# A nanobody against Marseillevirus translation initiation factor 1

The target is translation initiation factor 1 from Marseillevirus LCMAC202: MNTLNFTAKNPFNPVNIDEDDQKTYKLHLHVQQRNARQRITTLTGLPNTYDFKTLLKDIKKRYCCSGFVADDLKATDNRFNKLLQFTGDQRNSIAKYLVAQKVAEQKDITIHGY

The starting nanobody, numbered sequentially along its chain, is: QVQLQESGGGLVQAGGSLRLSCAASGITSDRYNLAWYRQTPGKQRERIAIIGVIGDTEYVDSVKGRFTISRDDAKNTMYLQMNSLIPEDTAVYYCNLILYIDESSEDFWGRGTQVTVSS

Here is the predicted structure of the unmutated complex.
């Protein structure tokens, strides 16, 4: 009676996956000034096989921004060679979304400053 | 509908300079990467310089410090400034545009421009 076996469901993973076996990602959010009035947010660390179509659509709707998937020129690992870019400083909004949707845990998301 | 046209190639003496241009037409967004490739006979086309959607650049070692890639988004034009040219730089130079559309991308290529560096 010492332990409870608890299985958490993740909408991006099958329901039969144990939480200890669940794959996690190390994600990075950067902001950059594009011009005097425009900032952009870059998200890296998702695998290149991720369902970017669904992710983009949901983020764009929730935060009234635009976005796209591009090649990450700085990537050294071909499995993680994509980035997502969004209009505005969406770092905190996207981090909250990713945790709420169980894409990642807060400890696995790094929010970079200017 | 995207079309790329290179210009500025030609014959130049070793130690000289050339500026290549790549004009893009039919572009409907600024969400693209631009690259220069070159090809010598019998070899595969190689990317030598790339400039990304946020202005970040990468060069192969053989041209680093001598070549500079840039973009002018108001004119939808990319440039390659080629300084300190050597005979080994002789090749056909191609411009490449990767257009990003949501989660997808499309590649576009120019027809190429010959650069010949004489000793």
């Amino acid at each position: 009676m010492n332990t409870l076996n608890f299985t958490a469901k993740n909408p991006f993973n099958p329901v039969n996956i144990d939480e200890d076996d669940q794959k996690t990602y190390k994600l990075h959010l950067h902001v950059q000034q594009r011009n005097a009035r425009q900032r952009i947010t870059t998200l890296t660390g998702l695998p290149n096989t991720y369902d970017f179509k669904t992710l983009l659509k949901d983020i764009k709707k929730r935060y009234c921004c635009s976005g796209f998937v591009a090649d990450d020129l700085k990537a050294t690992d071909n499995r993680f060679n994509k980035l997502l870019q969004f209009t505005g400083d969406q770092r905190n909004s996207i981090a909250k979304y990713l945790v709420a949707q169980k894409v990642a845990e807060q400890k696995d998301i790094t929010i970079h400053g200017y | 509908q995207v079309q790329l046209q290179e210009s500025g190639g030609g014959l130049v003496q070793a130690g000289g300079s050339l500026r290549l241009s790549c004009a893009a037409s039919g572009i409907t967004s600024d969400r693209y990467n631009l690259a220069w490739y070159r090809q010598t006979p019998g070899k595969q086309r190689e990317r030598i310089a790339i400039i990304g959607v946020i202005g970040d650049t990468e060069y192969v070692d053989s041209v680093k410090g001598r070549f500079t890639i840039s973009r002018d988004d108001a004119k939808n034009t990319m440039y390659l400034q080629m300084n300190s040219l050597i005979p080994e730089d002789t090749a056909v130079y191609y411009c490449n545009l990767i257009l990003y559309i949501d989660e997808s991308s499309e590649d576009f290529w120019g027809r190429g421009t010959q650069v010949t560096v004489s000793s």

All structures here, and every rise or fall in binding, are computed predictions that no measurement has confirmed.

## The three CDRs and the target's strands

The mutant R31N/D56P/E58L is predicted to boost binding over the starting design. In CDR1, R31 hydrogen-bonds to target S66 and the backbone of G67; the shorter N31 gives up those bonds but still lies against target F68. In CDR2, D56 and E58 only graze target L73, whereas P56 rests on L73 and K74, and L58 also meets L73. Elsewhere, binder I54 reaches target R34, while binder Y100 loses its bond to the backbone of target D71 and binder E103 leaves target F52. Better nonpolar cover for L73 may outweigh these losses, though no single mutation can take the credit. All three are kept.

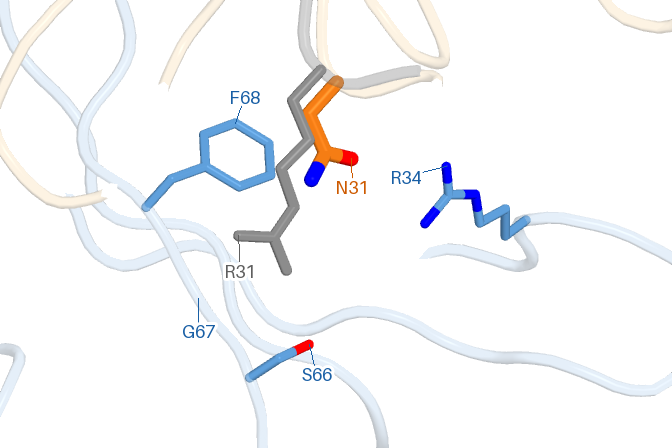
R31N beside target R34, S66, G67 and F68, with the old side chain in gray, the new one in orange and target residues in blue. Only one of the repeated predictions is pictured each time, with dashes for its possible hydrogen bonds; only those that persist from model to model count as bonds in the text.

N31Q/V53S/D102I ranks far worse than the best design so far, and its complex cannot be modelled reliably. Before the change, binder N31 touches target F68, and V53 in CDR2 skims target R34 and Q85. D102 in CDR3 forms a salt bridge with K60, on a target helix, and a backbone-to-backbone hydrogen bond with V69, on a target strand. Isoleucine cannot form that salt bridge, which is one plausible cause.

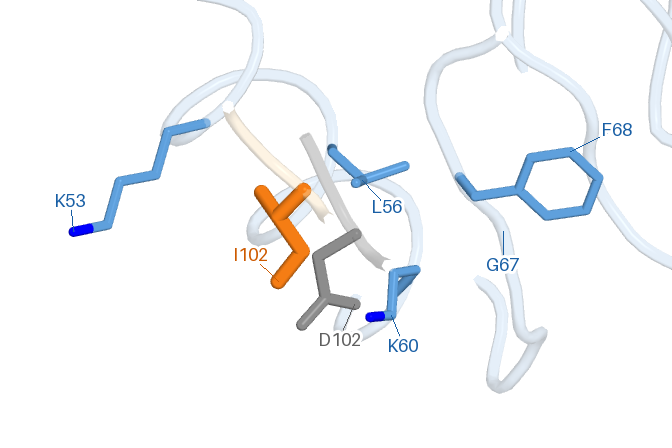
D102I laid onto the earlier design's pose, near target K53, L56, K60 and F68.

D30L/P56I/Y100H is predicted to destabilize the complex severely. No dependable binding geometry emerges, so only the old contacts offer clues. Leucine cannot replace the salt bridge from binder D30 to target R34, and isoleucine reshapes the position facing target L73 and K74. Histidine is smaller than binder Y100, which spreads over target F68, A70 and D71 and hydrogen-bonds to D71. Any of these changes could contribute.

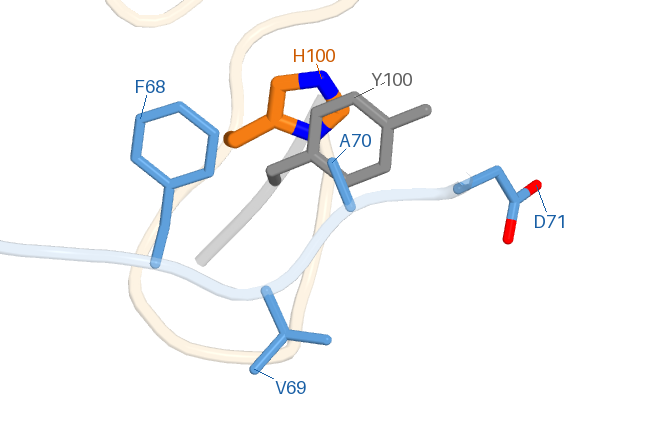
Y100H with target F68, V69, A70 and D71.

In silico, N31T/Y100S/E103P underperforms by a wide margin, and its placement on the target is uncertain. Serine keeps a hydroxyl at binder position 100 but lacks the ring that holds it out toward target D71. Proline replaces E103, which lies against target K53, and may constrain CDR3, while threonine adds a branched side chain where N31 meets target F68. The mutant is set aside.

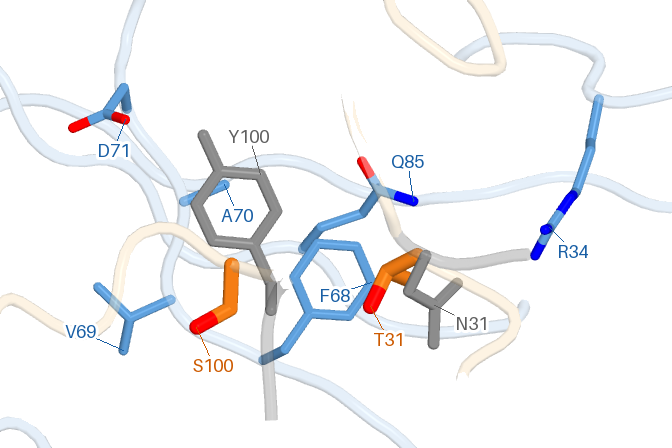
Y100S and N31T superimposed on the earlier design's pose, with target R34, F68, A70 and D71.

## CDR1 beside target F68

N31Y alone is predicted to diminish binding. The binder's tyrosine retains the contact with target F68 and extends to R34 and T87, and binder D30 also presses closer against R34. These added contacts do not explain the decline. A bulky ring may simply fit this site less comfortably than a small amide, so N31 stays.

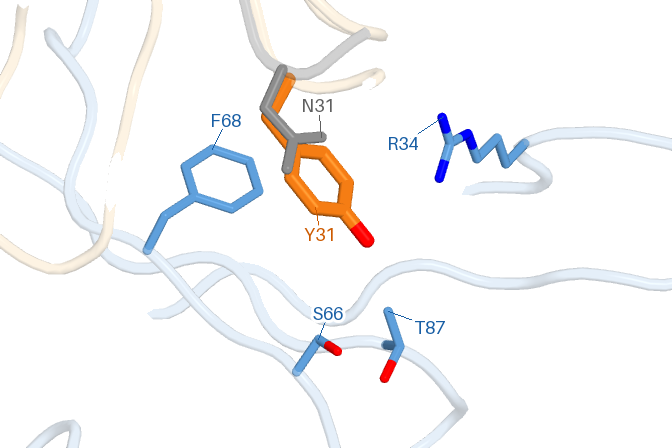
N31Y among target R34, S66, F68 and T87.

## CDR3 between strand and helix

Y100F/D102N/E103D ranks far worse, although each substitution looks conservative. The model offers no trustworthy arrangement of the two proteins. Phenylalanine lacks the hydroxyl that binder Y100 can offer target D71, asparagine lacks the charge that pairs D102 with target K60, and aspartate shortens the side chain beside target K53. Similar shapes may count for little when the polar groups change.

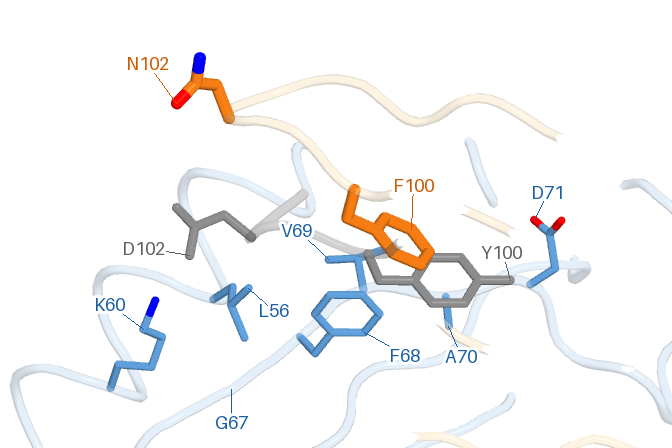
Y100F and D102N near target K60, F68, V69 and D71.

A steep drop in binding is predicted for I98K/Y100F/D102W. Binder I98 hardly meets target D71; K98 forms a salt bridge with it but also comes close to the like charge of target K82. F100 covers the same target residues as tyrosine, without the hydrogen bond to D71. W102 keeps the backbone bond to target V69 and leans on L56, K57 and K60, but the salt bridge is gone. The new contacts apparently cannot offset the lost polar pairings and the possible repulsion.

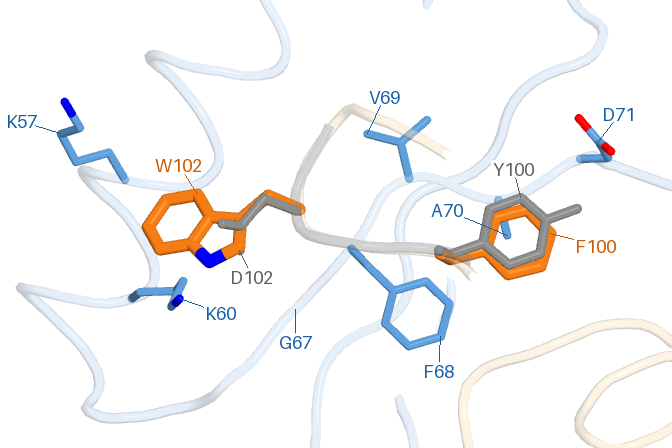
D102W and Y100F with target K57, K60, F68, V69 and D71.

The single mutation D102K is predicted to destabilize the complex greatly, leaving no well-defined bound structure. It replaces the binder's acidic partner for target K60 with another positive charge. Turning attraction into repulsion is the likely cause, and here no other mutation shares the blame.

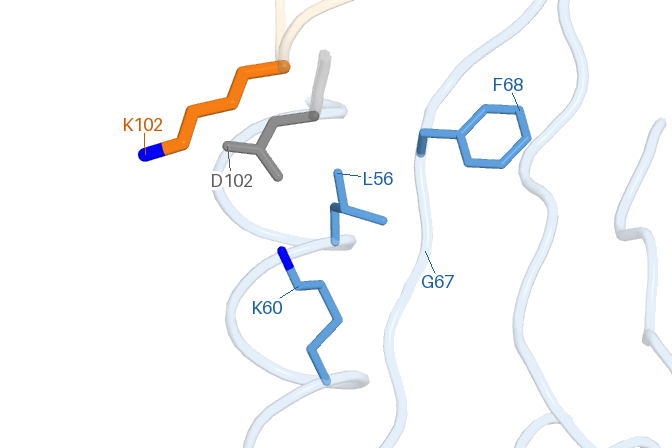
D102K placed on the earlier design's pose, beside target L56, K60, G67 and F68.

## CDR2 and CDR3 along the target's strands

G52N/I54L/D102E falls far below the best design so far in the ranking. Binder E102 preserves both the salt bridge to target K60 and the backbone bond to V69. In CDR2, N52 settles against target L73, which glycine only brushes, and binder P56 loses its own contact there. I54 touches target Q32, R34 and I40, whereas L54 keeps I40 and trades the others for Q85. The CDR2 rearrangement may be costly, but an effect of the longer acid at position 102 cannot be excluded.

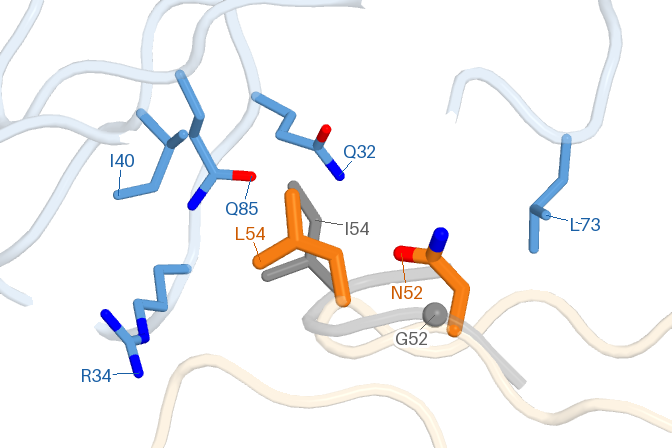
I54L and G52N with target Q32, R34, I40, L73 and Q85.

On its own, Y100R underperforms badly in silico, and the nanobody finds no convincing position on the target. Arginine could in principle pair with target D71. The tyrosine it replaces, however, both bonds to D71 and lays a rigid ring across F68 and A70. A complementary charge on a flexible chain seems a poor substitute for that combination.

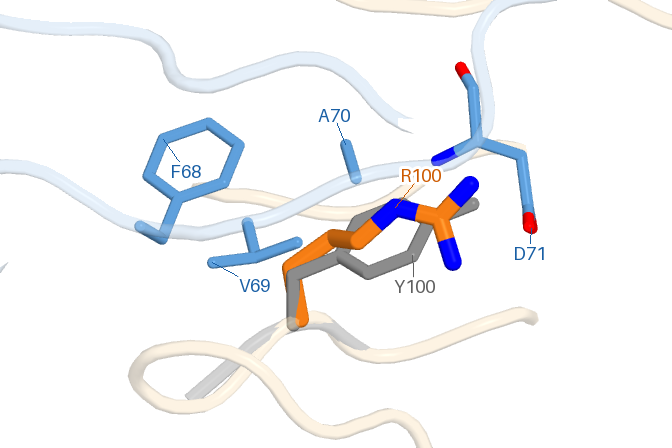
Y100R overlaid on the earlier design's pose, against target F68, V69, A70 and D71.

## CDR2 at the target's L73–K74 loop

P56E is predicted to stabilize the complex. Like proline, the binder's glutamate lies against target L73 and K74. Nearby, binder V53 gains contact with target F68 and A70, while I54 withdraws from R34 and I40. A negative charge near K74 may help, although no salt bridge is modelled, and releasing the proline's backbone constraint may let CDR2 settle differently. E56 is carried forward.

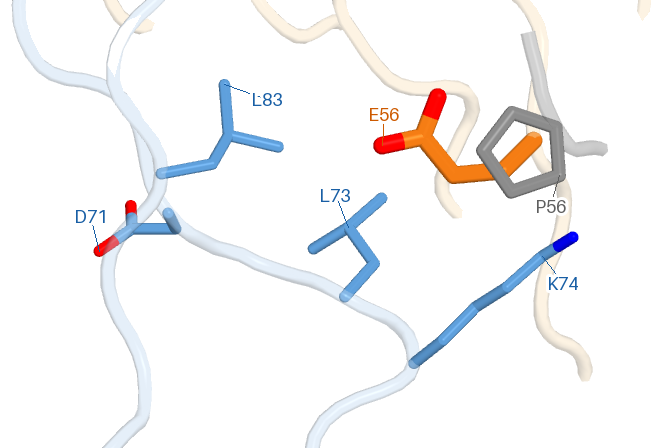
P56E with target D71, L73, K74 and L83.

## The flanks at target R34 and K53

D30T/L34V/E103A outperforms the best design so far in silico. Binder T30 exchanges the salt bridge with target R34 for hydrogen bonds, including one through the backbone, and binder N31 now bonds to R34 too. A103 still touches target K53, so that contact does not need glutamate. Binder position 34 has no lasting contact with the target as either leucine or valine. Binder I54 regains target I40, and V53 loses A70. The hydrogen bonds around R34 may account for the gain, but the mutations are not tested separately. All three are retained.

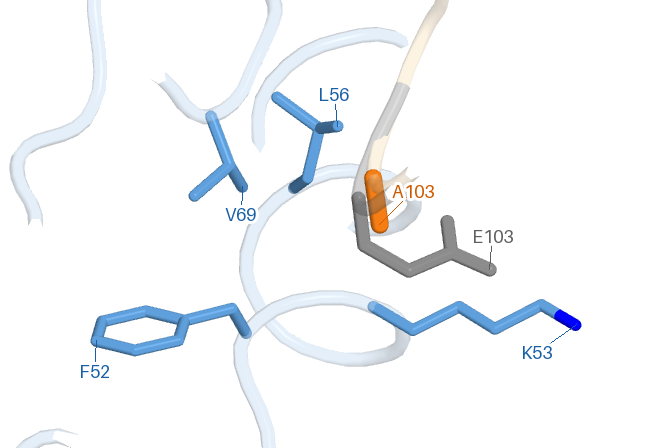
E103A beside target F52, K53, L56 and V69.

## CDR2 and its neighbours around target L73 and I40

G52S/I54L/T57A is predicted to diminish binding sharply, and how it would sit on the target is unresolved. Serine adds a side chain at binder position 52, close to target L73, and leucine moves the branch point of I54, which meets target Q32 and I40. Binder T57 hydrogen-bonds to target K74 through its backbone, which alanine could also do, so any harm there may be indirect. Together the mutations may disturb the shape of CDR2.

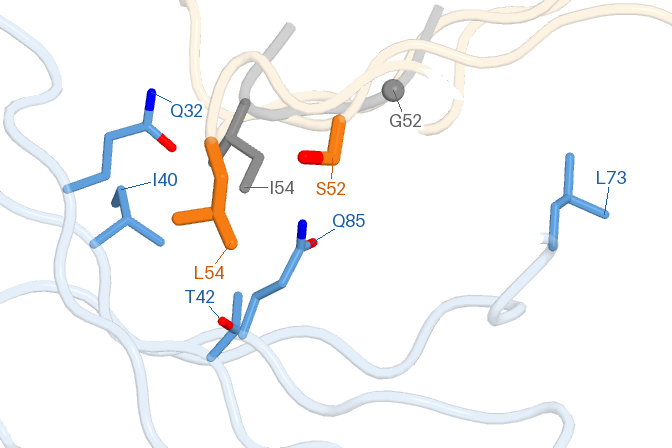
I54L and G52S near target Q32, I40, L73 and Q85.

For N33H/G52W/A103Y, the ranking is again far worse. Binder N33 and G52 have only glancing contact with the target, whereas H33 meets target L73 and W52 spans D72, L73 and K74. Y103 adds a hydrogen bond to target K53. Binder E56 gains a salt bridge with target K74 but is parted from L73. The contacts look richer and do not account for the result, though larger side chains may crowd the target loop.

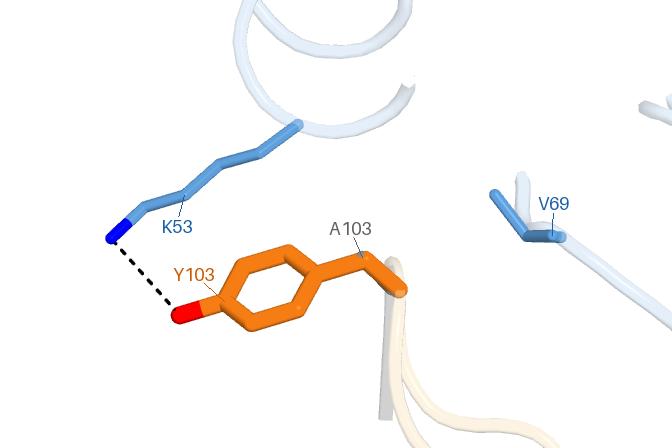
A103Y with target K53 and V69.

N31V/V53Y/I54L underperforms in silico. Binder Y53 keeps the valine's contact with target F68, reaches A70 and hydrogen-bonds to Q85. Meanwhile, V31 still touches F68 but cannot make the amide's bond to target R34, and binder T30 loses its bonds to R34 as well. L54 holds target I40 but not Q32, and binder Y100 slips off F68. The gains at position 53 seem too small to cover these losses, and the mutant is not kept.

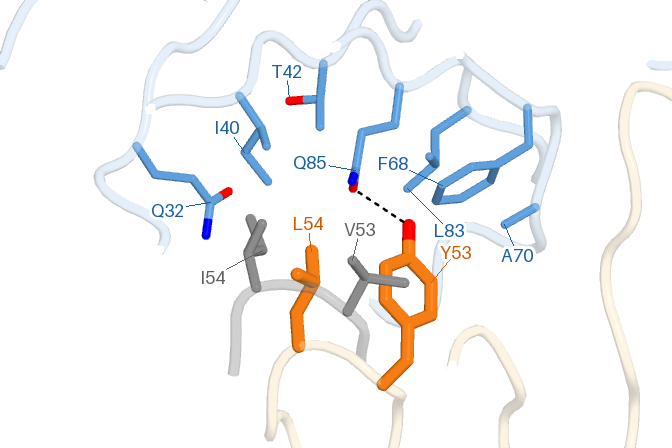
V53Y and I54L with target Q32, I40, F68, A70 and Q85.

## CDR3 at target D71

Y100T is predicted to destabilize the complex drastically, and no credible bound model results. In the best design so far, binder Y100 covers target F68, A70 and D71 and hydrogen-bonds to both the side chain and the backbone of D71. Threonine has a hydroxyl but probably lacks the reach and flat surface to do the same.

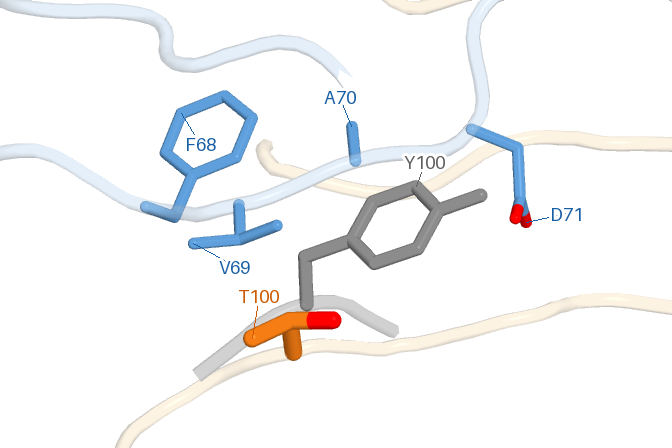
Y100T mapped onto the earlier design's pose, facing target F68, V69, A70 and D71.

## The interface as a whole

The best design overall carries D30T/R31N/L34V/D56E/E58L/E103A. It ranks far better than the starting nanobody, and its interface is predicted with confidence.

Its sequence is: QVQLQESGGGLVQAGGSLRLSCAASGITSTNYNVAWYRQTPGKQRERIAIIGVIGETLYVDSVKGRFTISRDDAKNTMYLQMNSLIPEDTAVYYCNLILYIDASSEDFWGRGTQVTVSS

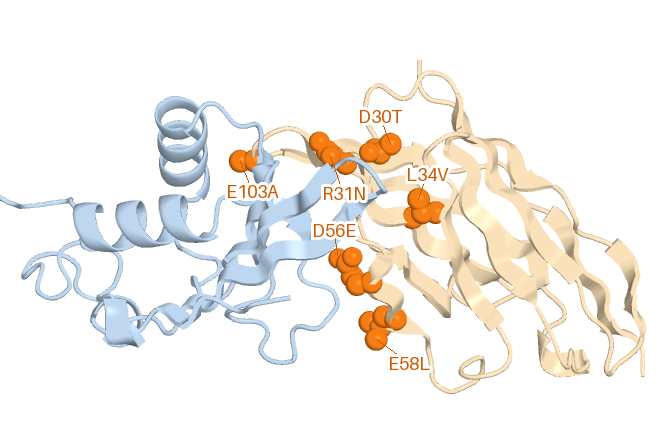
The whole final complex, with the target in pale blue, the binder in pale orange and the side chains that differ from the start as orange spheres.

The predictions favor a binder anchored by CDR3. Tyrosine at position 100 supplies a ring for target F68 and A70 together with hydrogen bonding to D71. Aspartate at 102 pairs with target K60 while its backbone bonds to V69. Every mutant that alters either position ranks far worse, although only Y100R, Y100T and D102K isolate the effect. At 103, alanine suffices beside target K53.

Around this core, the models favor small polar residues in CDR1, with T30 and N31 bonding to target R34. In CDR2 they favor compact nonpolar side chains, with I50 against target L73, V53 against F68 and I54 against Q32 and I40. Glutamate is preferred to proline at 56, beside the target loop whose K74 bonds to the backbone of binder T57.

The changes to avoid, by these predictions, are losing the tyrosine at 100, a positive charge at 102 and a bulky ring at 31. Leucine at 54 and any side chain at 52 also deserve caution, since they appear only in mutants that rank lower, though never alone. On this surface, adding contacts with larger residues repeatedly fails to improve predicted binding.